Designing a minibinder against a MarR family regulator

The starting design is a 94-residue minibinder that rests mainly by its third and fourth helices against the target, a DNA-binding MarR family transcriptional regulator from Actinomycetes. All structures and binding effects described here are predicted by computation, and none is measured.

Target: MELDNAVFHLLRRALQEHTANWQAQLPRMTKPQYAVLRAVYEHPGLEQAALGQLAAIDKATLASLLLRLEQRGLLLRTVDAGDRRRRLLQLTDEGRATLEQAAPVADSVDSAMLERLHLHERDQLRQLLGKLTAPPESAPEAESPGTRH

Starting design: MERRARRFFRILRRVLSPDLYALLVAFYRKHPSFFPLIGEVTDELDAIDYTLDVFDSFQDFGGLLYSSPSKQRKFRRMKRSFRRLFRRVVRRRR

Predicted starting complex, target first:
């Protein structure tokens, strides 16, 4: 089969375009930075090690991102009172405001590409990617949360 | 070199080794579209921070995909060096 029909080649091309569109609309916030801010917003007090696993970001890259976001005044790292080796994360007021301003722009970047698909195709794509990324042995509710119509 | 990029490179020349500076100039010349805010950097820390944003975006774009092992090694060396430099400048200011 031709390279243009290879699933993972198509996925790479889609991600390349998405990143280019993202940079055009949000030039001061990279996609990993947005993902970090959003994860901390949704999980106040999230431990740094847990964030790395959730976001699939290696330890060195995450440490660099967190230091830089902290220097920008967008998040805080605090030491856990019960275990001083653990770092807990929360957004500052500025971090929440920055995320709230960025979120609709980020959604628009996603929507601009997804508009190439019919609504049912968008749902189908999400379900298929969910299946592709789920662990084969540890997906006990694979049908319940991914089946929306 | 483009006029709007001159201050960025003037700032970084003061803190980068000659080899790292040459690598960054070569990267910029090959990928100038990844530096849309190059004219907005204000100081050393900001310039280093912005450069790390550019590297993260380039990697997310898949810019290393199908690159030679040599190009990939050069990029990773630049990224590690800039991360160290960022940490060093932050520590000096504290």
């Amino acid at each position: 089969m031709e390279l243009d029909n290879a699933v993972f080649h198509l996925l790479r091309r889609a991600l390349q375009e998405h990143t280019a569109n993202w940079q055009a609309q949000l030039p001061r916030m990279t996609k990993p930075q947005y993902a970090v801010l959003r994860a901390v917003y949704e999980h106040p007090g999230l431990e740094q090690a847990a964030l790395g696993q959730l976001a699939a970001i290696d330890k060195a890259t995450l440490a660099s991102l967190l230091l830089r976001l902290e220097q920008r005044g967008l998040l805080l790292r605090t030491v856990d009172a019960g275990d001083r080796r653990r770092r807990l994360l929360q957004l500052t007021d500025e971090g929440r405001a920055t995320l709230e301003q960025a979120a609709p722009v980020a959604d628009s970047v996603d929507s601009a590409m997804l508009e190439r698909l019919h609504l049912h195709e968008r749902d189908q794509l999400r379900q298929l990617l969910g299946k592709l990324t789920a662990p084969p042995e540890s997906a006990p509710e694979a049908e319940s949360p991914g089946t929306r119509h | 070199m483009e006029r709007r990029a001159r201050r960025f490179f003037r700032i970084l020349r003061r803190v980068l080794s000659p080899d790292l500076y040459a690598l960054l100039v070569a990267f910029y010349r090959k990928h100038p579209s990844f530096f849309p805010l190059i004219g907005e950097v204000t100081d050393e820390l900001d310039a280093i921070d912005y450069t790390l944003d550019v590297f993260d975006s380039f990697q997310d774009f898949g810019g290393l995909l199908y690159s030679s092992p040599s190009k990939q090694r050069k990029f990773r060396r630049m990224k590690r060096s800039f991360r160290r430099l960022f940490r060093r400048v932050v520590r000096r200011r504290r």

Binder helix 3 presents Asp49, Asp53 and Asp56 to target Arg68, with the first two also reaching Arg72. Helix 4 lies along the target helix running from Thr61 to Gln71, while binder loops touch target Arg12, Pro27 and Arg28. Every substitution is in the binder, and each mutant is compared with the baseline, the best design so far.

The first mutant combines Leu65→Phe and Phe86→Tyr. Leu65 packs against target Arg12, and Phe86 against target Leu67, Arg68 and Gln71. With these substitutions, predicted binding comes out stronger than for the starting design, and both enter the baseline. The new rings keep the same partners, while the salt bridge to target Arg28 passes from binder Asp46 to Glu40. Extra surface may help, but neither substitution can be credited alone.

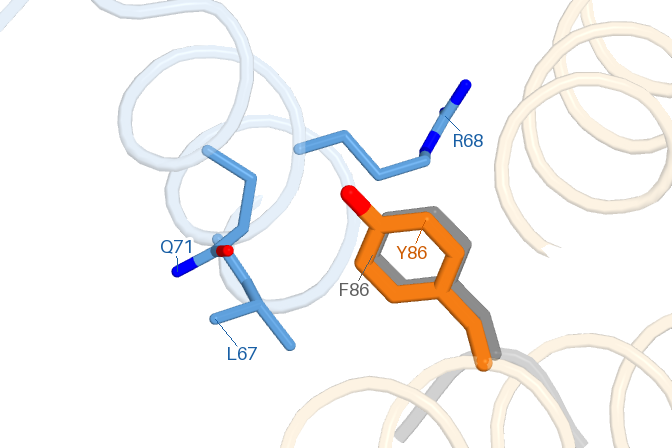
Phe86→Tyr beside target Leu67, Arg68 and Gln71, with the old side chain gray, the new one orange and target residues blue. Only one of the repeated predictions is pictured each time, with dashes for its possible hydrogen bonds; the text follows the consensus of the predictions, so the two can differ.

Next come Leu37→Phe and Val90→Tyr. Leu37 touches target Pro27 and Arg28, and Val90 touches target Gln71. Modelled affinity turns out lower, so the baseline stays. Phe37 retains only Pro27. Tyr90 adds Leu67, but binder Tyr86 loses Gln71, suggesting that the two tyrosines crowd each other.

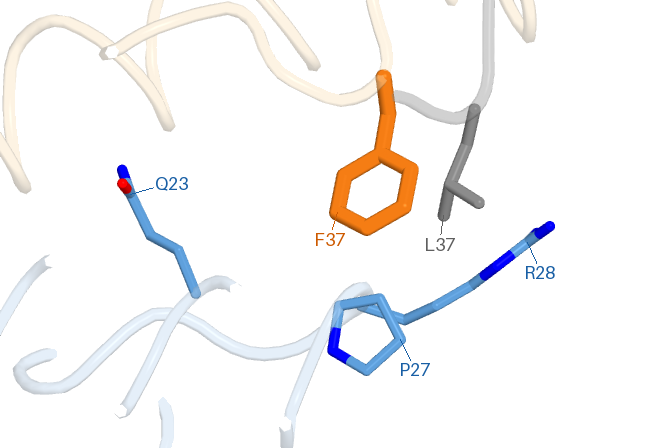
Leu37→Phe near target Gln23, Pro27 and Arg28.

Asp53→Glu is paired with Tyr86→Ile. Asp53 packs on target Thr30, hydrogen-bonds to Gln33 and forms a salt bridge with Arg68; Tyr86 covers target Leu67, Arg68 and Gln71. Against the baseline, the computed outcome is strongly negative for binding. The mutant cannot be placed reliably on the target, so its contacts offer no explanation.

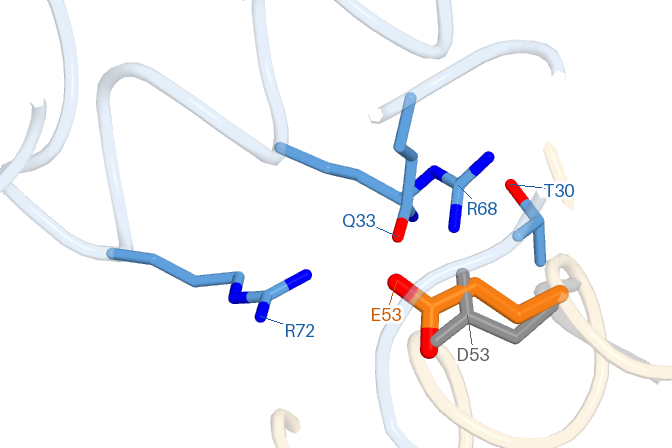
Asp53→Glu, overlaid on the baseline pose, near target Thr30, Gln33, Arg68 and Arg72.

Another mutant joins Phe34→Gln, at a residue resting on target Gln23, with Tyr86→Leu, at the ring covering target Leu67, Arg68 and Gln71. With this pair, predicted binding comes out much weaker than for the baseline. Gln34 only grazes Gln23, and Leu86 falls short of Gln71. Losing either broad aromatic surface could be responsible.

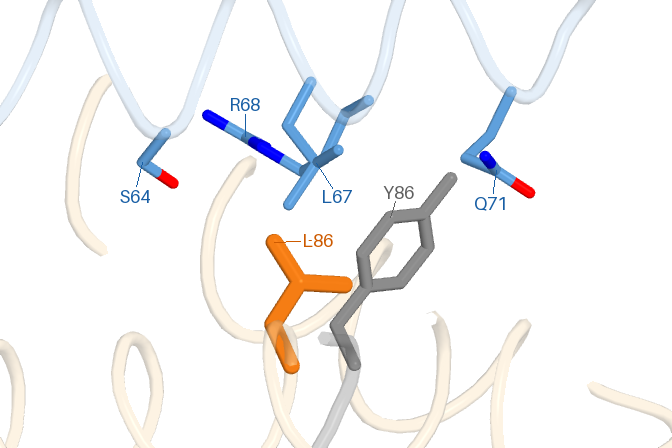
Tyr86→Leu beside target Ser64, Leu67, Arg68 and Gln71.

Now consider Glu40→Gln with Phe61→Tyr. Glu40 pairs with target Arg28; Phe61 packs on target Gln16 and Thr19 and makes a backbone hydrogen bond to Gln16. Expected affinity turns out essentially unchanged, and the baseline stands. The salt bridge and hydrogen bond disappear while Tyr61 keeps the packing, so neither bond seems essential.

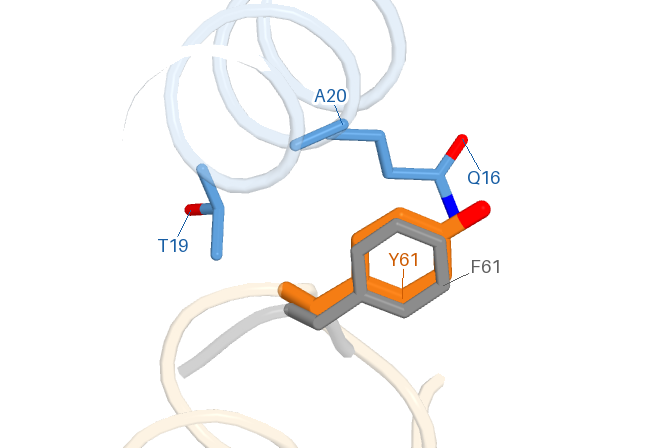
Phe61→Tyr near target Gln16, Thr19 and Ala20.

Leu52→Phe changes a single residue that packs against target Arg68. Relative to the baseline, the computed result is strongly negative for binding. Phe52 still touches Arg68, but binder Phe65 loses target Arg12, and Lys79 replaces Arg83 as the binder's partner for target Thr61. These distant shifts suggest that the ring is too bulky and disturbs how the binder sits.

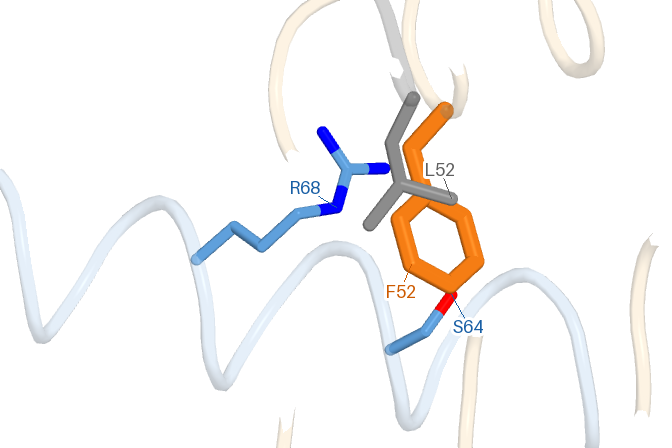
Leu52→Phe beside target Ser64 and Arg68.

Asp53→Val and Tyr86→Gln alter the binder's contacts with target Thr30, Gln33 and Arg68, and with Leu67, Arg68 and Gln71, respectively. With both, predicted binding comes out far weaker than for the baseline. No dependable pose emerges. Removing a negative charge and a ring from around the same arginine is a plausible cause.

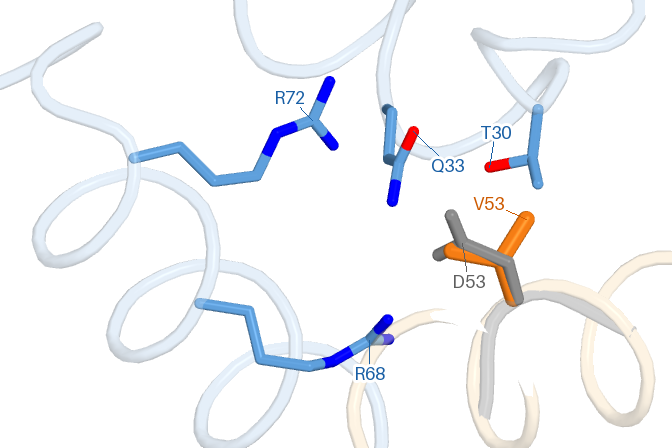
Asp53→Val, overlaid on the baseline pose, near target Thr30, Gln33, Arg68 and Arg72.

Arg83→Phe replaces a residue that hydrogen-bonds to target Thr61 and packs on Ser64. Modelled affinity turns out higher, and Phe83 joins the baseline. The ring lies across target Ala63, Ser64 and Leu67, a largely nonpolar patch that probably suits it better than a charged group. Binder Lys79 takes over the bond to Thr61, and binder Gln59 gains one to target Asp58.

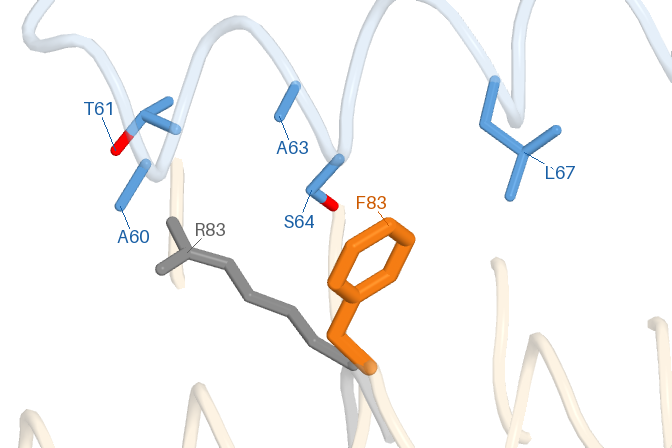
Arg83→Phe among target Ala60, Thr61, Ala63, Ser64 and Leu67.

Glu40→Leu and Gln59→Gly change the partners of target Arg28 and Asp58, respectively. Compared with the baseline, the computed outcome is negative for binding. Neither new residue holds a lasting contact. Since the Glu40 salt bridge seemed dispensable earlier, suspicion falls on glycine, which gives up a hydrogen bond and tends to destabilize helices.

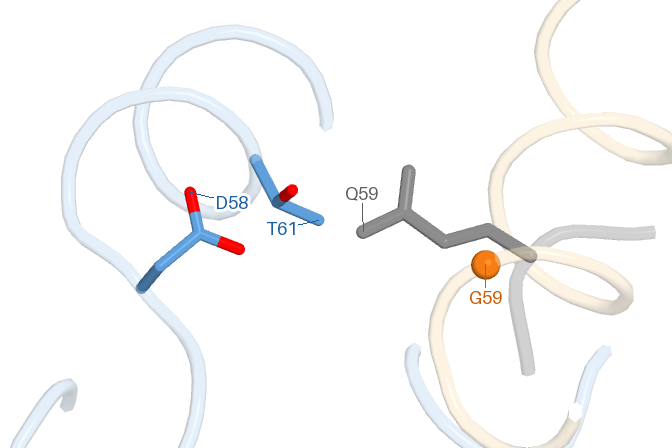
Gln59→Gly near target Asp58 and Thr61.

Asp53→Leu comes with Val90→Asn. In this baseline Asp53 touches target Thr30 and Gln33 and bridges both Arg68 and Arg72, while Val90 rests on target Gln71. With these changes, predicted binding comes out much weaker. Asn90 keeps Gln71, but Leu53 merely packs on Arg28 and Thr30, and binder Asp49 also loses Arg72. The likely cost is leaving the arginines short of countercharge.

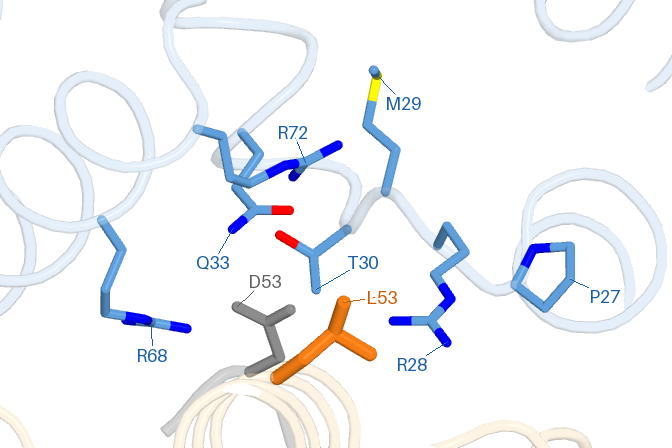
Asp53→Leu near target Arg28, Thr30, Gln33, Arg68 and Arg72.

The next mutant carries Phe34→Tyr and Phe61→Ala. Phe34 now only brushes target Gln23, while Phe61 packs on target Gln16 and Thr19. Expected affinity turns out higher, and both substitutions enter the baseline. Tyr34 lightly touches Thr19 and Gln23, Ala61 keeps Thr19, and binder Phe65 gains target Phe8. The smaller residue may let the neighboring loop settle closer, though its effect cannot be separated from that of Tyr34.

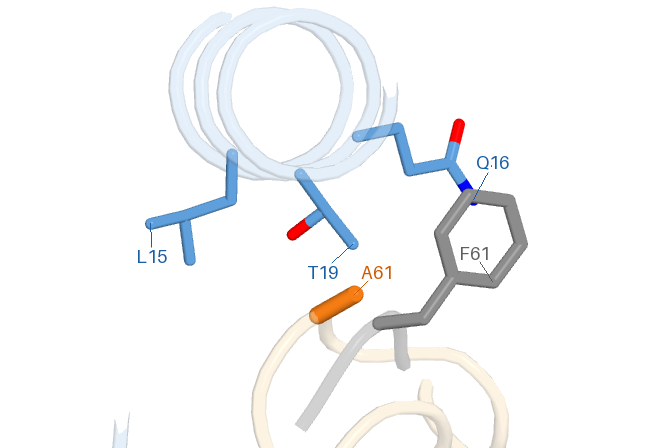
Phe61→Ala beside target Leu15, Gln16 and Thr19.

Asp53→Glu is now combined with Ser57→Arg. Asp53 engages target Thr30, Gln33, Arg68 and Arg72, whereas Ser57 scarcely reaches target Gln23 and Thr30. Against the baseline, the computed result is strongly negative for binding. Arg57 packs on Thr19 and hydrogen-bonds to Gln23, but Glu53 loses Gln33 and Arg68. Glutamate may be too long despite its matching charge, and a new arginine may be unwelcome near this positive surface.

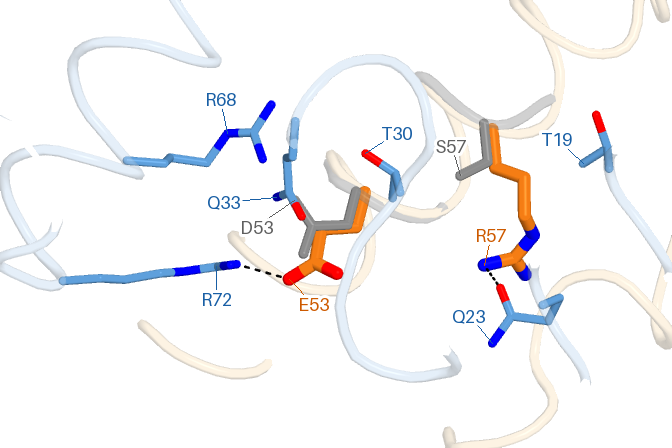
Asp53→Glu and Ser57→Arg near target Thr19, Gln23, Thr30, Gln33, Arg68 and Arg72.

Asp60→Glu accompanies Phe65→Tyr. Asp60 forms a salt bridge with target Lys31 and packs on Pro32; Phe65 touches target Phe8 and Arg12. With this pair, predicted binding comes out about equal to the baseline, which is retained. Glu60 keeps both partners and adds a hydrogen bond to Thr19, while Tyr65 loses Phe8. The changes may be minor or may cancel.

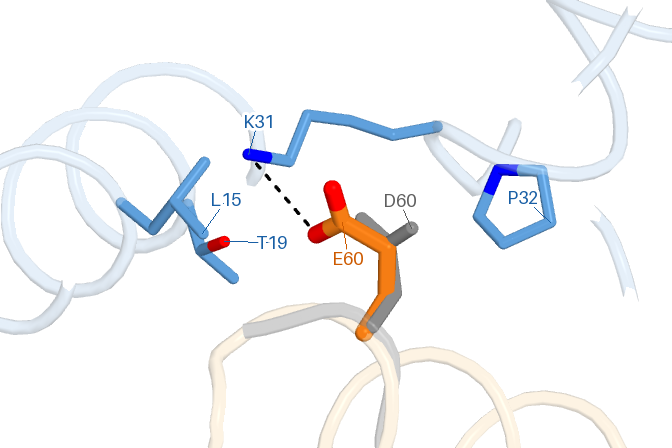
Asp60→Glu near target Leu15, Thr19, Lys31 and Pro32.

Glu40→Tyr, made alone, replaces the salt-bridge partner of target Arg28. Modelled affinity turns out much the same, and Glu40 stays. Tyrosine hardly meets Arg28, supporting the view that this loop salt bridge contributes little.

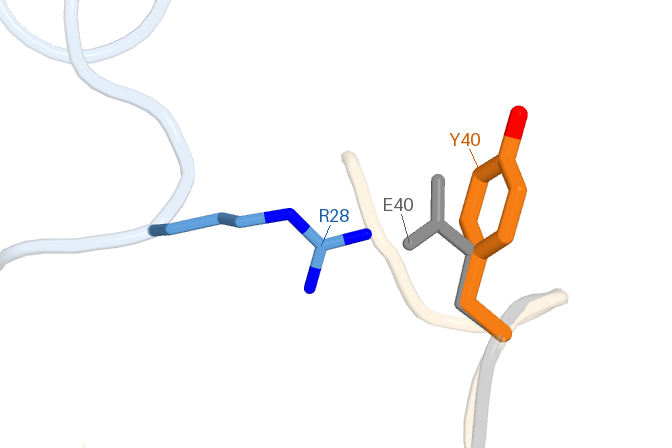
Glu40→Tyr beside target Arg28.

Asp56→Thr is paired with Phe83→Met. Asp56 forms a salt bridge with target Arg68, and Phe83 packs on target Ser64 and Leu67. Relative to the baseline, the computed outcome is strongly negative for binding. Thr56 touches Pro32 instead, and Met83 trades Leu67 for Arg68. Both the lost charge and the lost nonpolar packing could contribute.

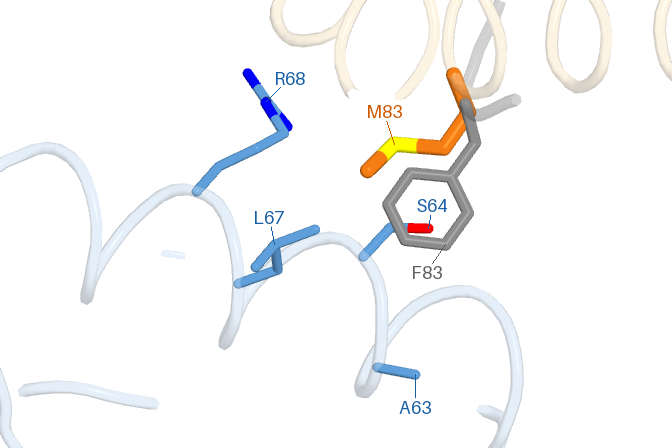
Phe83→Met beside target Ala63, Ser64, Leu67 and Arg68.

Asp60→Glu is then made by itself, at the residue contacting target Lys31 and Pro32. With it, predicted binding comes out about level with the baseline, so Asp60 remains. Glu60 preserves the salt bridge and packing, presumably because a flexible lysine accommodates either length. This also suggests that Phe65→Tyr was roughly neutral.

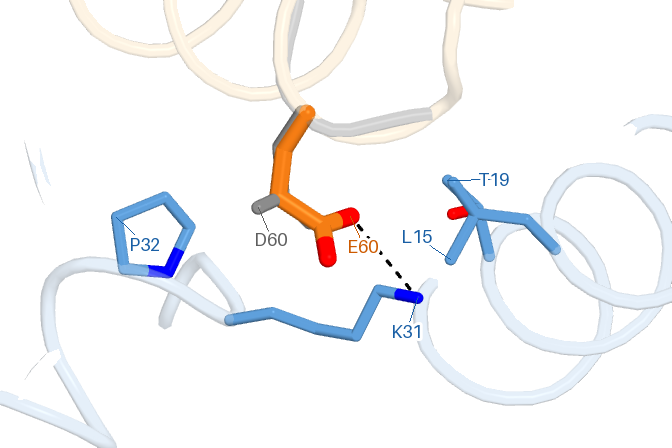
Asp60→Glu near target Leu15, Thr19, Lys31 and Pro32.

The best design overall carries Phe34→Tyr, Phe61→Ala, Leu65→Phe, Arg83→Phe and Phe86→Tyr. It is predicted to bind far better than the starting design, with a confidently modelled interface.

Final design: MERRARRFFRILRRVLSPDLYALLVAFYRKHPSYFPLIGEVTDELDAIDYTLDVFDSFQDAGGLFYSSPSKQRKFRRMKRSFFRLYRRVVRRRR

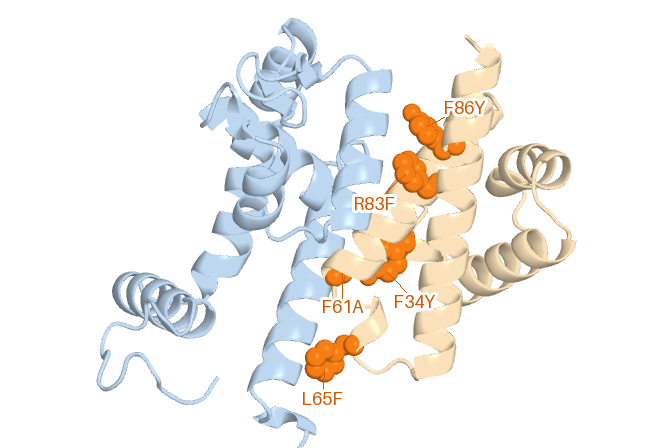
The final complex, with the target pale blue, the binder pale orange and side chains that differ from the start as orange spheres.

For this target, the predictions favor an acidic helix face, with binder Asp49, Asp53 and Asp56 around target Arg68 and Arg72, and leucine beside them at position 52. They also favor aromatic rings at binder positions 83 and 86, over the target stretch from Ser64 to Gln71. Every mutant that replaces Asp53, Asp56, Phe83 or Tyr86 fares much worse, although each carries two substitutions, so individual blame is uncertain.

Toward the edge, the favored binder has a ring at 65 against target Arg12, and Ala61 together with Tyr34. Position 60 accepts either acid opposite target Lys31, and position 40 is tolerant. The predictions argue against phenylalanine at 52 and against stripping charge or aromatic cover from around target Arg68. More tentatively, they disfavor glycine at 59 and bulky rings at 37 and 90 together.